The surface covered by this nanobody, on a DUF86 domain-containing protein from Methylocystaceae, was made mostly of helices and an adjoining loop, with hydrophobic side chains lying among charged ones. The structures here were modeled, not measured, so every effect on binding is a prediction.

Target sequence: MRRKTPLAPVGHMLESAVLALSYVEGMSKDDFVADRRTRQAVVMNLLIIGEMAGRLARDHNEFCAKYPDAPWLKMTSMRNRIAHGYFELDLDIVWDTVNYSLPELIAFLEPIHKELLRQDSRC

Starting nanobody: EVQLVESGGGLVQAGGSLRLFCAASGFTFSSYRYAWLRQAPGKRREWVALIRRKGGTLYADSVKDRFTISRDNAKNTVSLQMNSLKPEDTAIYFCARPDWVAYDLWGQGTQVTVSS

The two are predicted to dock like this:
């Protein structure tokens, strides 16, 4: 049995959010728009967040239901929008998401991830 | 029905003021960010202002200090106060709802015309 707990997807979401935020550190929005490599790295981490949120919604529905204030469906639909409509992404919105939505997600996920780690600990 | 509906457009003289409204229905208003965009004749649609869930705002340089975006979660409305209007502000103004990477809901727009 490979499916166990929400620990791994939550951990991956947290790591990708921290990475995406770190990649734009010190940039202006104009710098971000002009930097194709950074934009692509950021979008890849947003894709991972959306994919992991989708796995949580599919495989750990009761876990997601404990946190109804979290934007599970928005994150899940983000994965589809990136995968199927990459050229329709809005760089102004991506910029705002990374700088203002990801810090909120990190603050939300950190205590949850710590609790999941405690529950998963061994002797 | 999930929708955004703009109102408050009209004709105004240069230097005047106008307030636009965007009414949201069919979804949880307080869970989203909102933006105003505009499209002048023969030009591409451009972003004007954004308001976040908790009220933080961002403005395009061309409207900074003249326009104010606001939201009223009790009335499910977004507003755009436009002061010191110029002929170049003439455009169709759209209210839009971003998801995390793009806009997923648009209003039909309201015309603003600034005469000299």

Residues are numbered sequentially along each chain, not by an antibody scheme. At the start, the binder's CDR3 lay across the target's M75, M78, I82, I93 and V94 and reached R81. CDR1 and CDR2 supplied arginines that paired with the target's D96 and E104. Each trial made one substitution in the current lead, the best design up to that point.

## Trial 1: R33->Y

R33->Y, in CDR1, was predicted to be strongly deleterious. The arginine had formed a salt bridge with the target's D96 and a hydrogen bond to T97, whereas the variant had no reliable binding pose. Tyrosine can donate a hydrogen bond but carries no positive charge, a likely drawback opposite an aspartate.

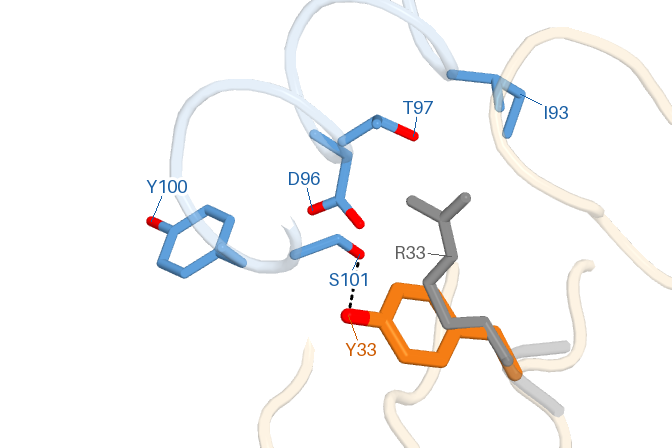
R33->Y, with the old side chain in gray, the new one in orange, and target residues including D96 and T97 in blue. Dashes in these pictures mark polar contacts in a single prediction; the text follows the consensus of the predictions, so the two can differ.

## Trial 2: R33->N

With R33->N, the design scored far below the current lead and could not be placed on the target with confidence. Asparagine is polar, but short and neutral. Together with the tyrosine result, this suggested that the position needed arginine's charge and reach toward the target's D96, beyond a mere ability to hydrogen bond.

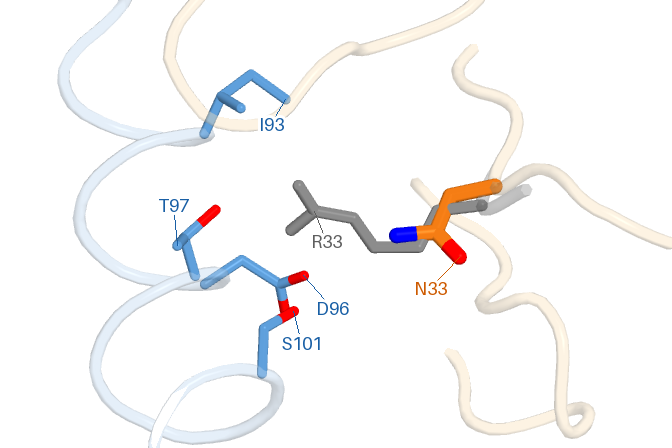
R33->N near the target's I93, D96, T97 and S101.

## Trial 3: R52->Q

The CDR2 substitution R52->Q was expected to give a much weaker binder. R52 had rested against the target's D96 and Y100 and made its own salt bridge to D96. Glutamine keeps some of that length but none of the charge, which may explain why no dependable pose emerged.

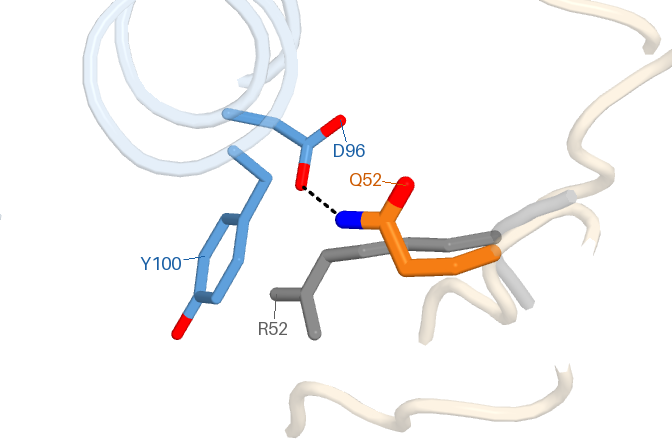
R52->Q beside the target's D96 and Y100.

## Trial 4: W100->F

W100->F, in CDR3, was predicted to be beneficial, and the variant became the current lead. Tryptophan had packed against the target's M75, M78, T97, S101, L102 and L105. Phenylalanine gave up the leucines, kept the rest and added P71 and K74, while the backbone hydrogen bond to T97 survived. Elsewhere, the binder's R52 lost its packing on D96 but kept the salt bridge. The smaller ring may have sat more comfortably among the methionines, whose flexible side chains mold well to aromatic faces.

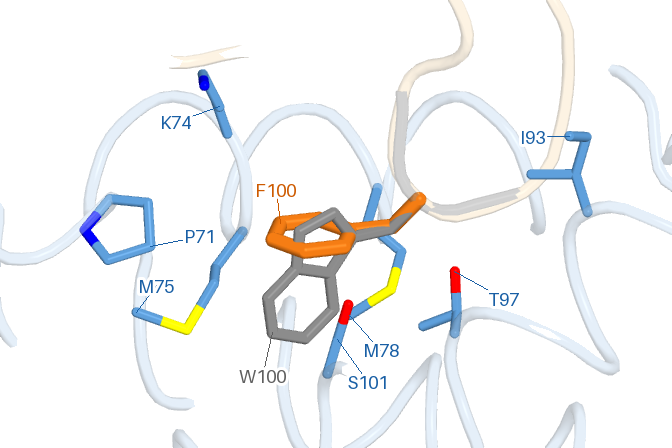
W100->F among target residues including P71, K74, M75, M78, T97 and S101.

## Trial 5: V101->L

The CDR3 variant V101->L scored well below the current lead, by a large margin. Valine had nestled against the target's M78, R81, I82, L89 and V94, with a backbone-to-backbone hydrogen bond to D90. With leucine the pose shifted: the residue left L89 and D90, reached L46, I93 and T97, and bonded through its backbone to R81 and T97.

The binder's R33 traded its hydrogen bond to T97 for one to S101 and packed on the target's Y100, and P98 met D96. Meanwhile the binder's S31 and Y32 both lost hold of K74. The longer side chain apparently could not fit without displacing the binder, and the new contacts did not compensate.

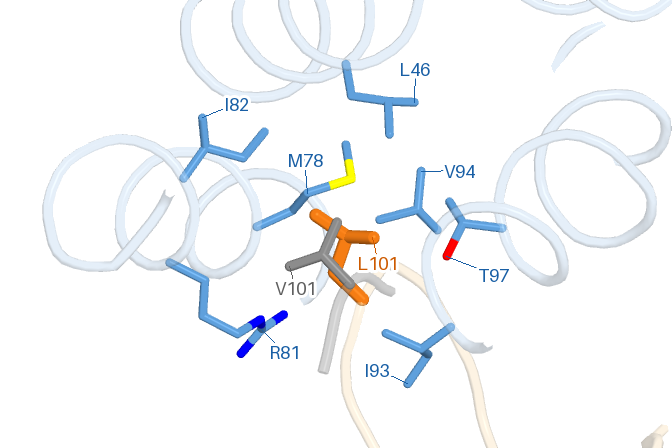
V101->L with target residues including L46, M78, R81, I82 and V94.

## Trial 6: F100->L

A weaker binder was expected from F100->L. Leucine still touched the target's K74, M75, M78 and T97 and kept the backbone hydrogen bond, but it missed P71 and S101. The binder's D99 gained packing against R81, while Y103 lost its backbone bond to that residue. Of the side chains tried here, phenylalanine seemed the best match in size and shape, spanning more of the patch than leucine with less bulk than tryptophan.

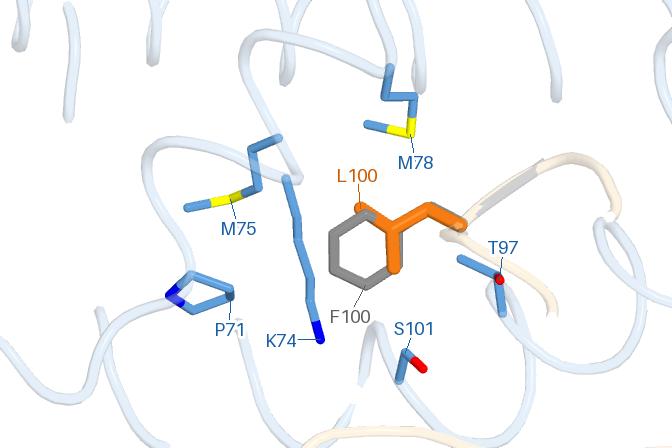
F100->L among the target's P71, K74, M75, M78, T97 and S101.

## Trial 7: D104->W

D104->W, late in CDR3, was predicted to be highly deleterious. The aspartate had only grazed the target's R81, yet the variant lacked a credible pose. So slight a contact did not explain the result, though a bulky indole might have disturbed the loop's shape.

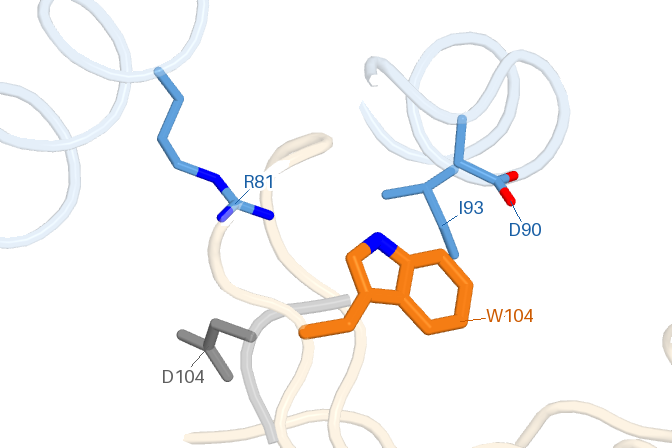
D104->W laid onto the earlier design's pose, near the target's R81, D90 and I93.

## Trial 8: D99->K

Reversing a CDR3 charge with D99->K gave a design that scored far below the current lead. D99 had formed a salt bridge with the target's R81, and with lysine the binding pose became uncertain. An attraction had probably turned into a repulsion, in a region where the target's K74 added further positive charge.

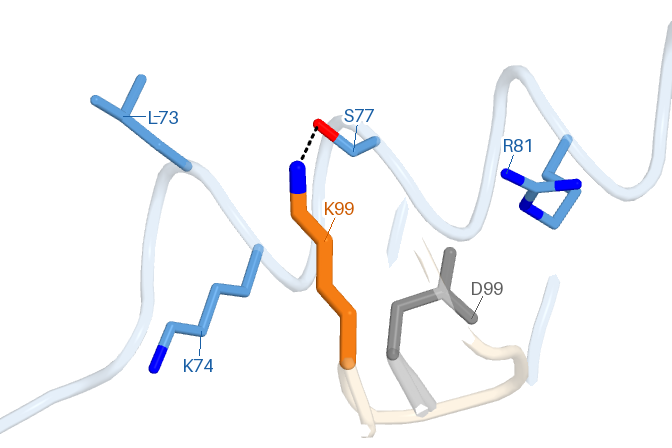
D99->K near the target's L73, K74, S77 and R81.

## Trial 9: A102->V

The A102->V variant, also in CDR3, was expected to be a far weaker binder. Alanine had lightly brushed the target's R81, E88, L89, D90 and I93. Valine packed directly on R81 and L89, but the binder lost the backbone hydrogen bonds from S31 to K74 and from Y103 to R81. A branched, nonpolar group may have crowded this largely polar corner and nudged the binder out of position.

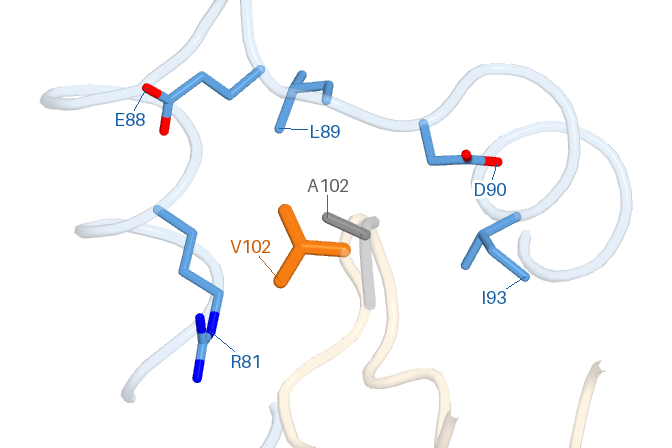
A102->V beside the target's R81, E88, L89, D90 and I93.

## Trial 10: R52->T

For R52->T, the predicted effect was strongly deleterious. No trustworthy pose replaced the one in which arginine paired with the target's D96 and lay against Y100. Threonine is short and uncharged, so it was poorly equipped for either role.

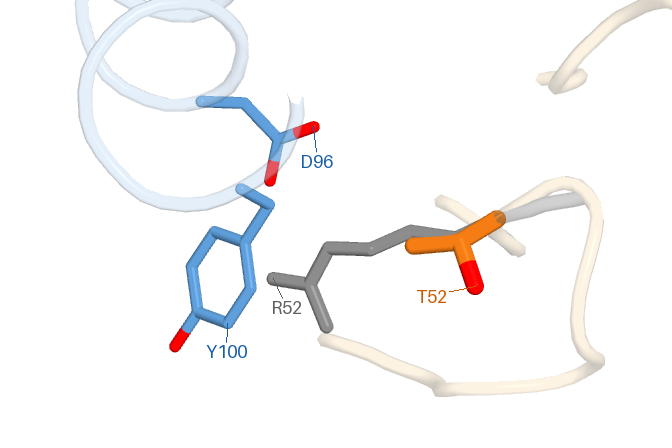
R52->T laid onto the earlier design's pose, with the target's D96 and Y100.

## Trial 11: A102->S

A102->S scored above the current lead and took its place, joining F100. Where alanine had made only glancing contacts, serine formed a hydrogen bond to the target's R81. A hydroxyl adds little volume, so it plausibly supplied a partner for the arginine without the crowding suspected for valine.

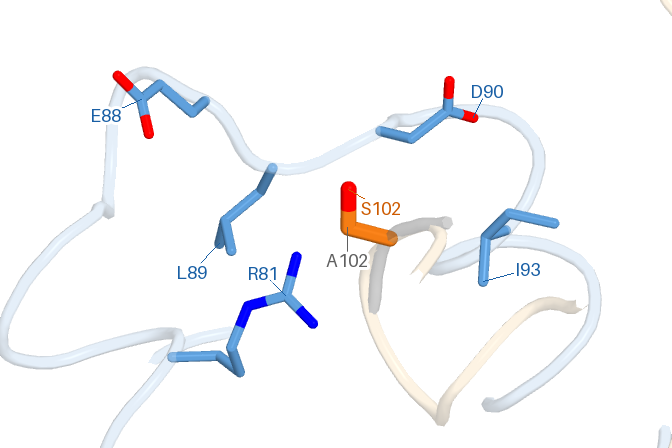
A102->S beside the target's R81, E88, L89, D90 and I93.

## Trial 12: G56->S

G56->S, in CDR2, was predicted to be neutral and was not kept. Neither glycine nor serine made lasting contact with the target, so the added hydroxyl had no evident partner across the interface.

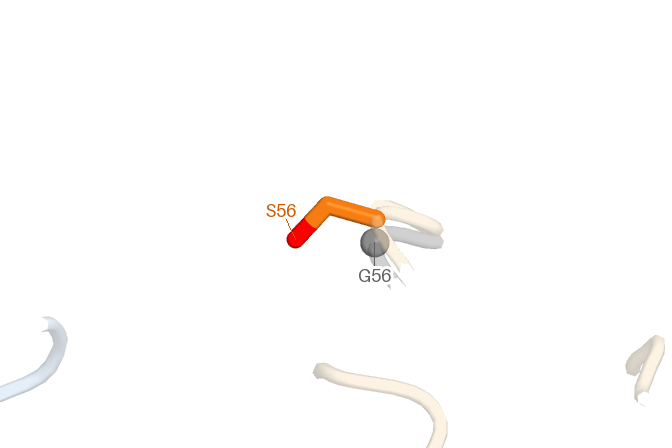
G56->S, with no target residue close enough to be drawn.

## Trial 13: R52->L

R52->L produced a design expected to be a much weaker binder, and its placement on the target was unresolved. Leucine could in principle pack against the ring of the target's Y100, as arginine had, but it could not form the salt bridge to D96. Hydrophobic surface alone appeared insufficient here.

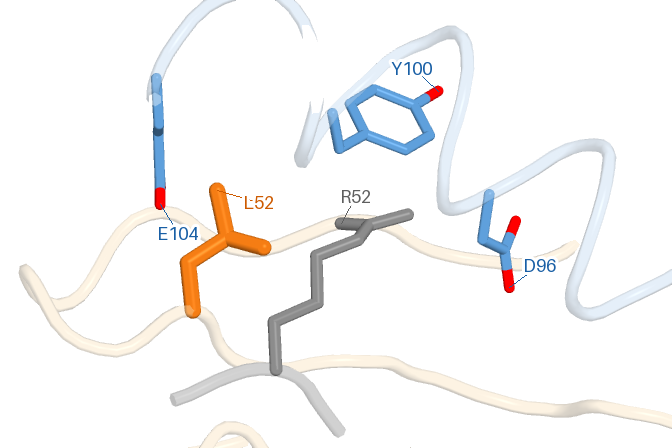
R52->L near the target's D96, Y100 and E104.

## Trial 14: P98->A

With P98->A in CDR3, the design scored below the current lead. Both residues packed on the target's I93, although the framework residue W47 lost its contact with the target's D92. Proline restricts backbone motion, so it may have helped hold CDR3 in a binding shape, something the local contacts alone could not show.

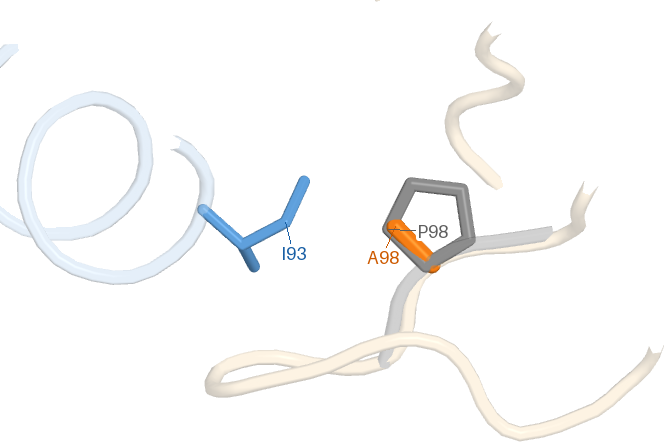
P98->A next to the target's I93.

## Trial 15: S102->D

The substitution S102->D was predicted to be deleterious. It turned the hydrogen bond with the target's R81 into a salt bridge, which looked attractive in isolation. However, the target's E88 and D90 were also close, and their like charge, or the cost of stripping water from a carboxylate, may have outweighed the gain.

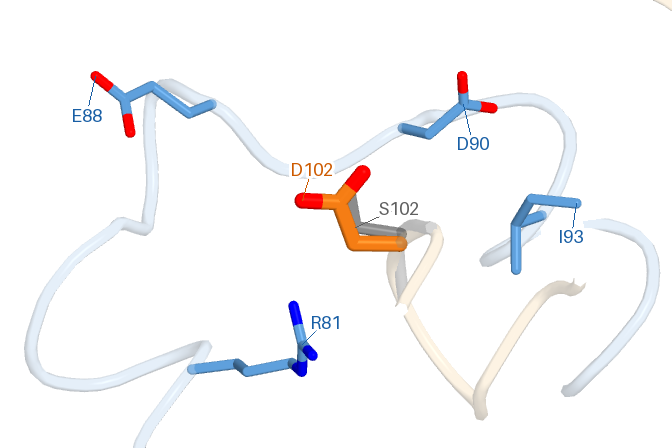
S102->D among the target's R81, E88, D90 and I93.

## Trial 16: L58->S

A stronger binder was expected from L58->S, in CDR2, and this design became the current lead. Leucine had made no persistent contact with the target, and serine only skimmed D96 and Y100. These faint contacts did not account for the improvement. Possibly a small polar residue suited the edge of the interface better than an unpartnered hydrophobic one.

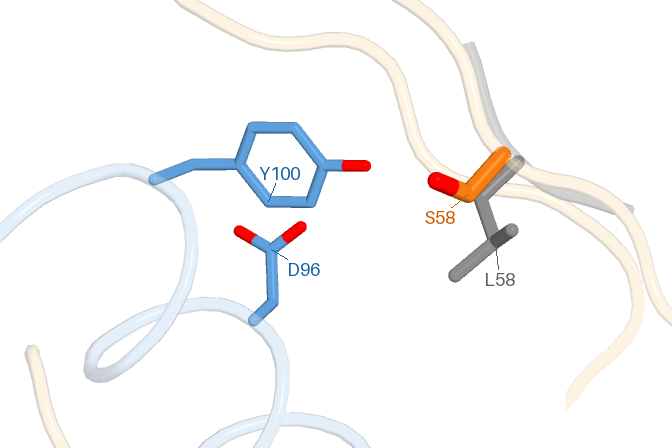
L58->S near the target's D96 and Y100.

## Trial 17: D104->N

The D104->N variant scored about level with the current lead, which was retained. Asparagine, like aspartate, made only marginal contact with the target's R81. Elsewhere, the binder's D61 came near the like-charged D30 of the target. Charge at position 104 thus seemed dispensable, pointing to bulk as the likelier problem with tryptophan.

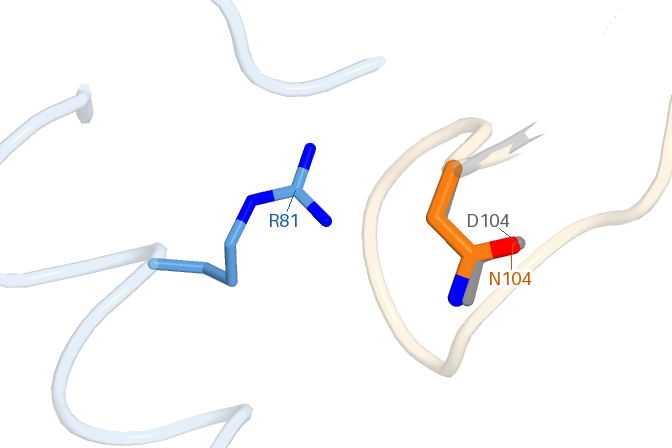
D104->N near the target's R81.

## Trial 18: R52->I

R52->I was predicted to be severely deleterious. Arginine's salt bridge to the target's D96 and its packing on Y100 vanished, and isoleucine found no stable contact. The binder's R33 also lost its salt bridge to D96, suggesting that R52 helped keep this whole part of the binder in place.

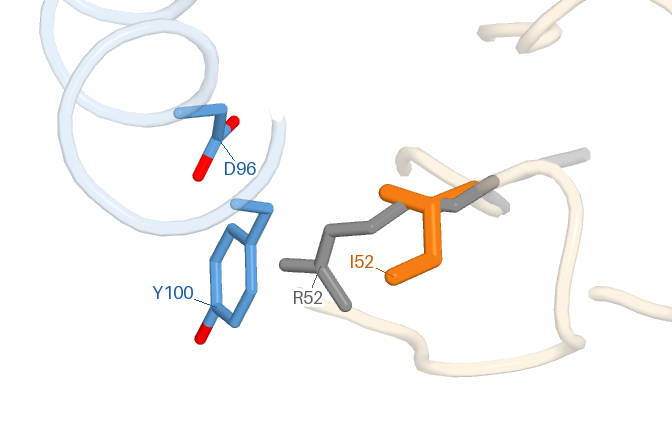
R52->I beside the target's D96 and Y100.

## The final design and the target's preferences

The best design overall came from trial 16 and carried W100->F, A102->S and L58->S. It was expected to be a far stronger binder than the starting nanobody, and its interface was modeled with confidence.

Final nanobody: EVQLVESGGGLVQAGGSLRLFCAASGFTFSSYRYAWLRQAPGKRREWVALIRRKGGTSYADSVKDRFTISRDNAKNTVSLQMNSLKPEDTAIYFCARPDFVSYDLWGQGTQVTVSS

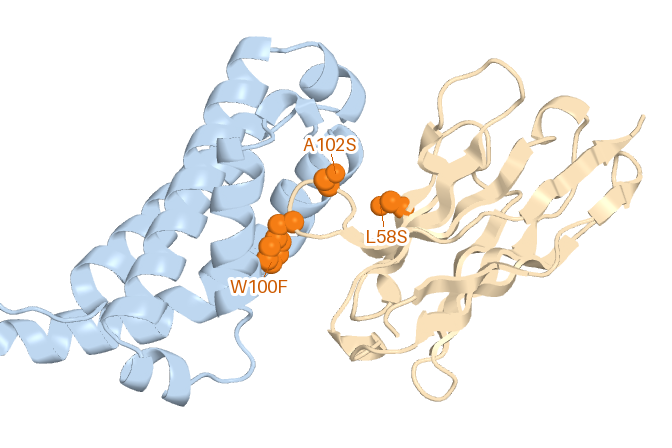
The whole final complex, with the target in pale blue, the binder in pale orange and the side chains that differ from the start as orange spheres.

The predictions favored matched charges around a closely fitted hydrophobic center. The target's D96 called for arginine at both binder positions 33 and 52, where every uncharged replacement fared much worse. The target's R81 was best served by aspartate at binder position 99 and a small, neutral hydrogen-bonding serine at 102. The binder's R53 paired with the target's E104, and S31 and Y32 held K74, but these positions were never varied.

In the center, the models preferred phenylalanine at binder position 100, against the target's M75 and M78, and a compact valine at 101, against I82, L89 and V94. They also favored proline at 98 and, for less clear reasons, serine at 58. They argued against a positive charge at 99, extra hydrophobic bulk at 101, 102 or 104, and an acidic residue in place of the serine at 102.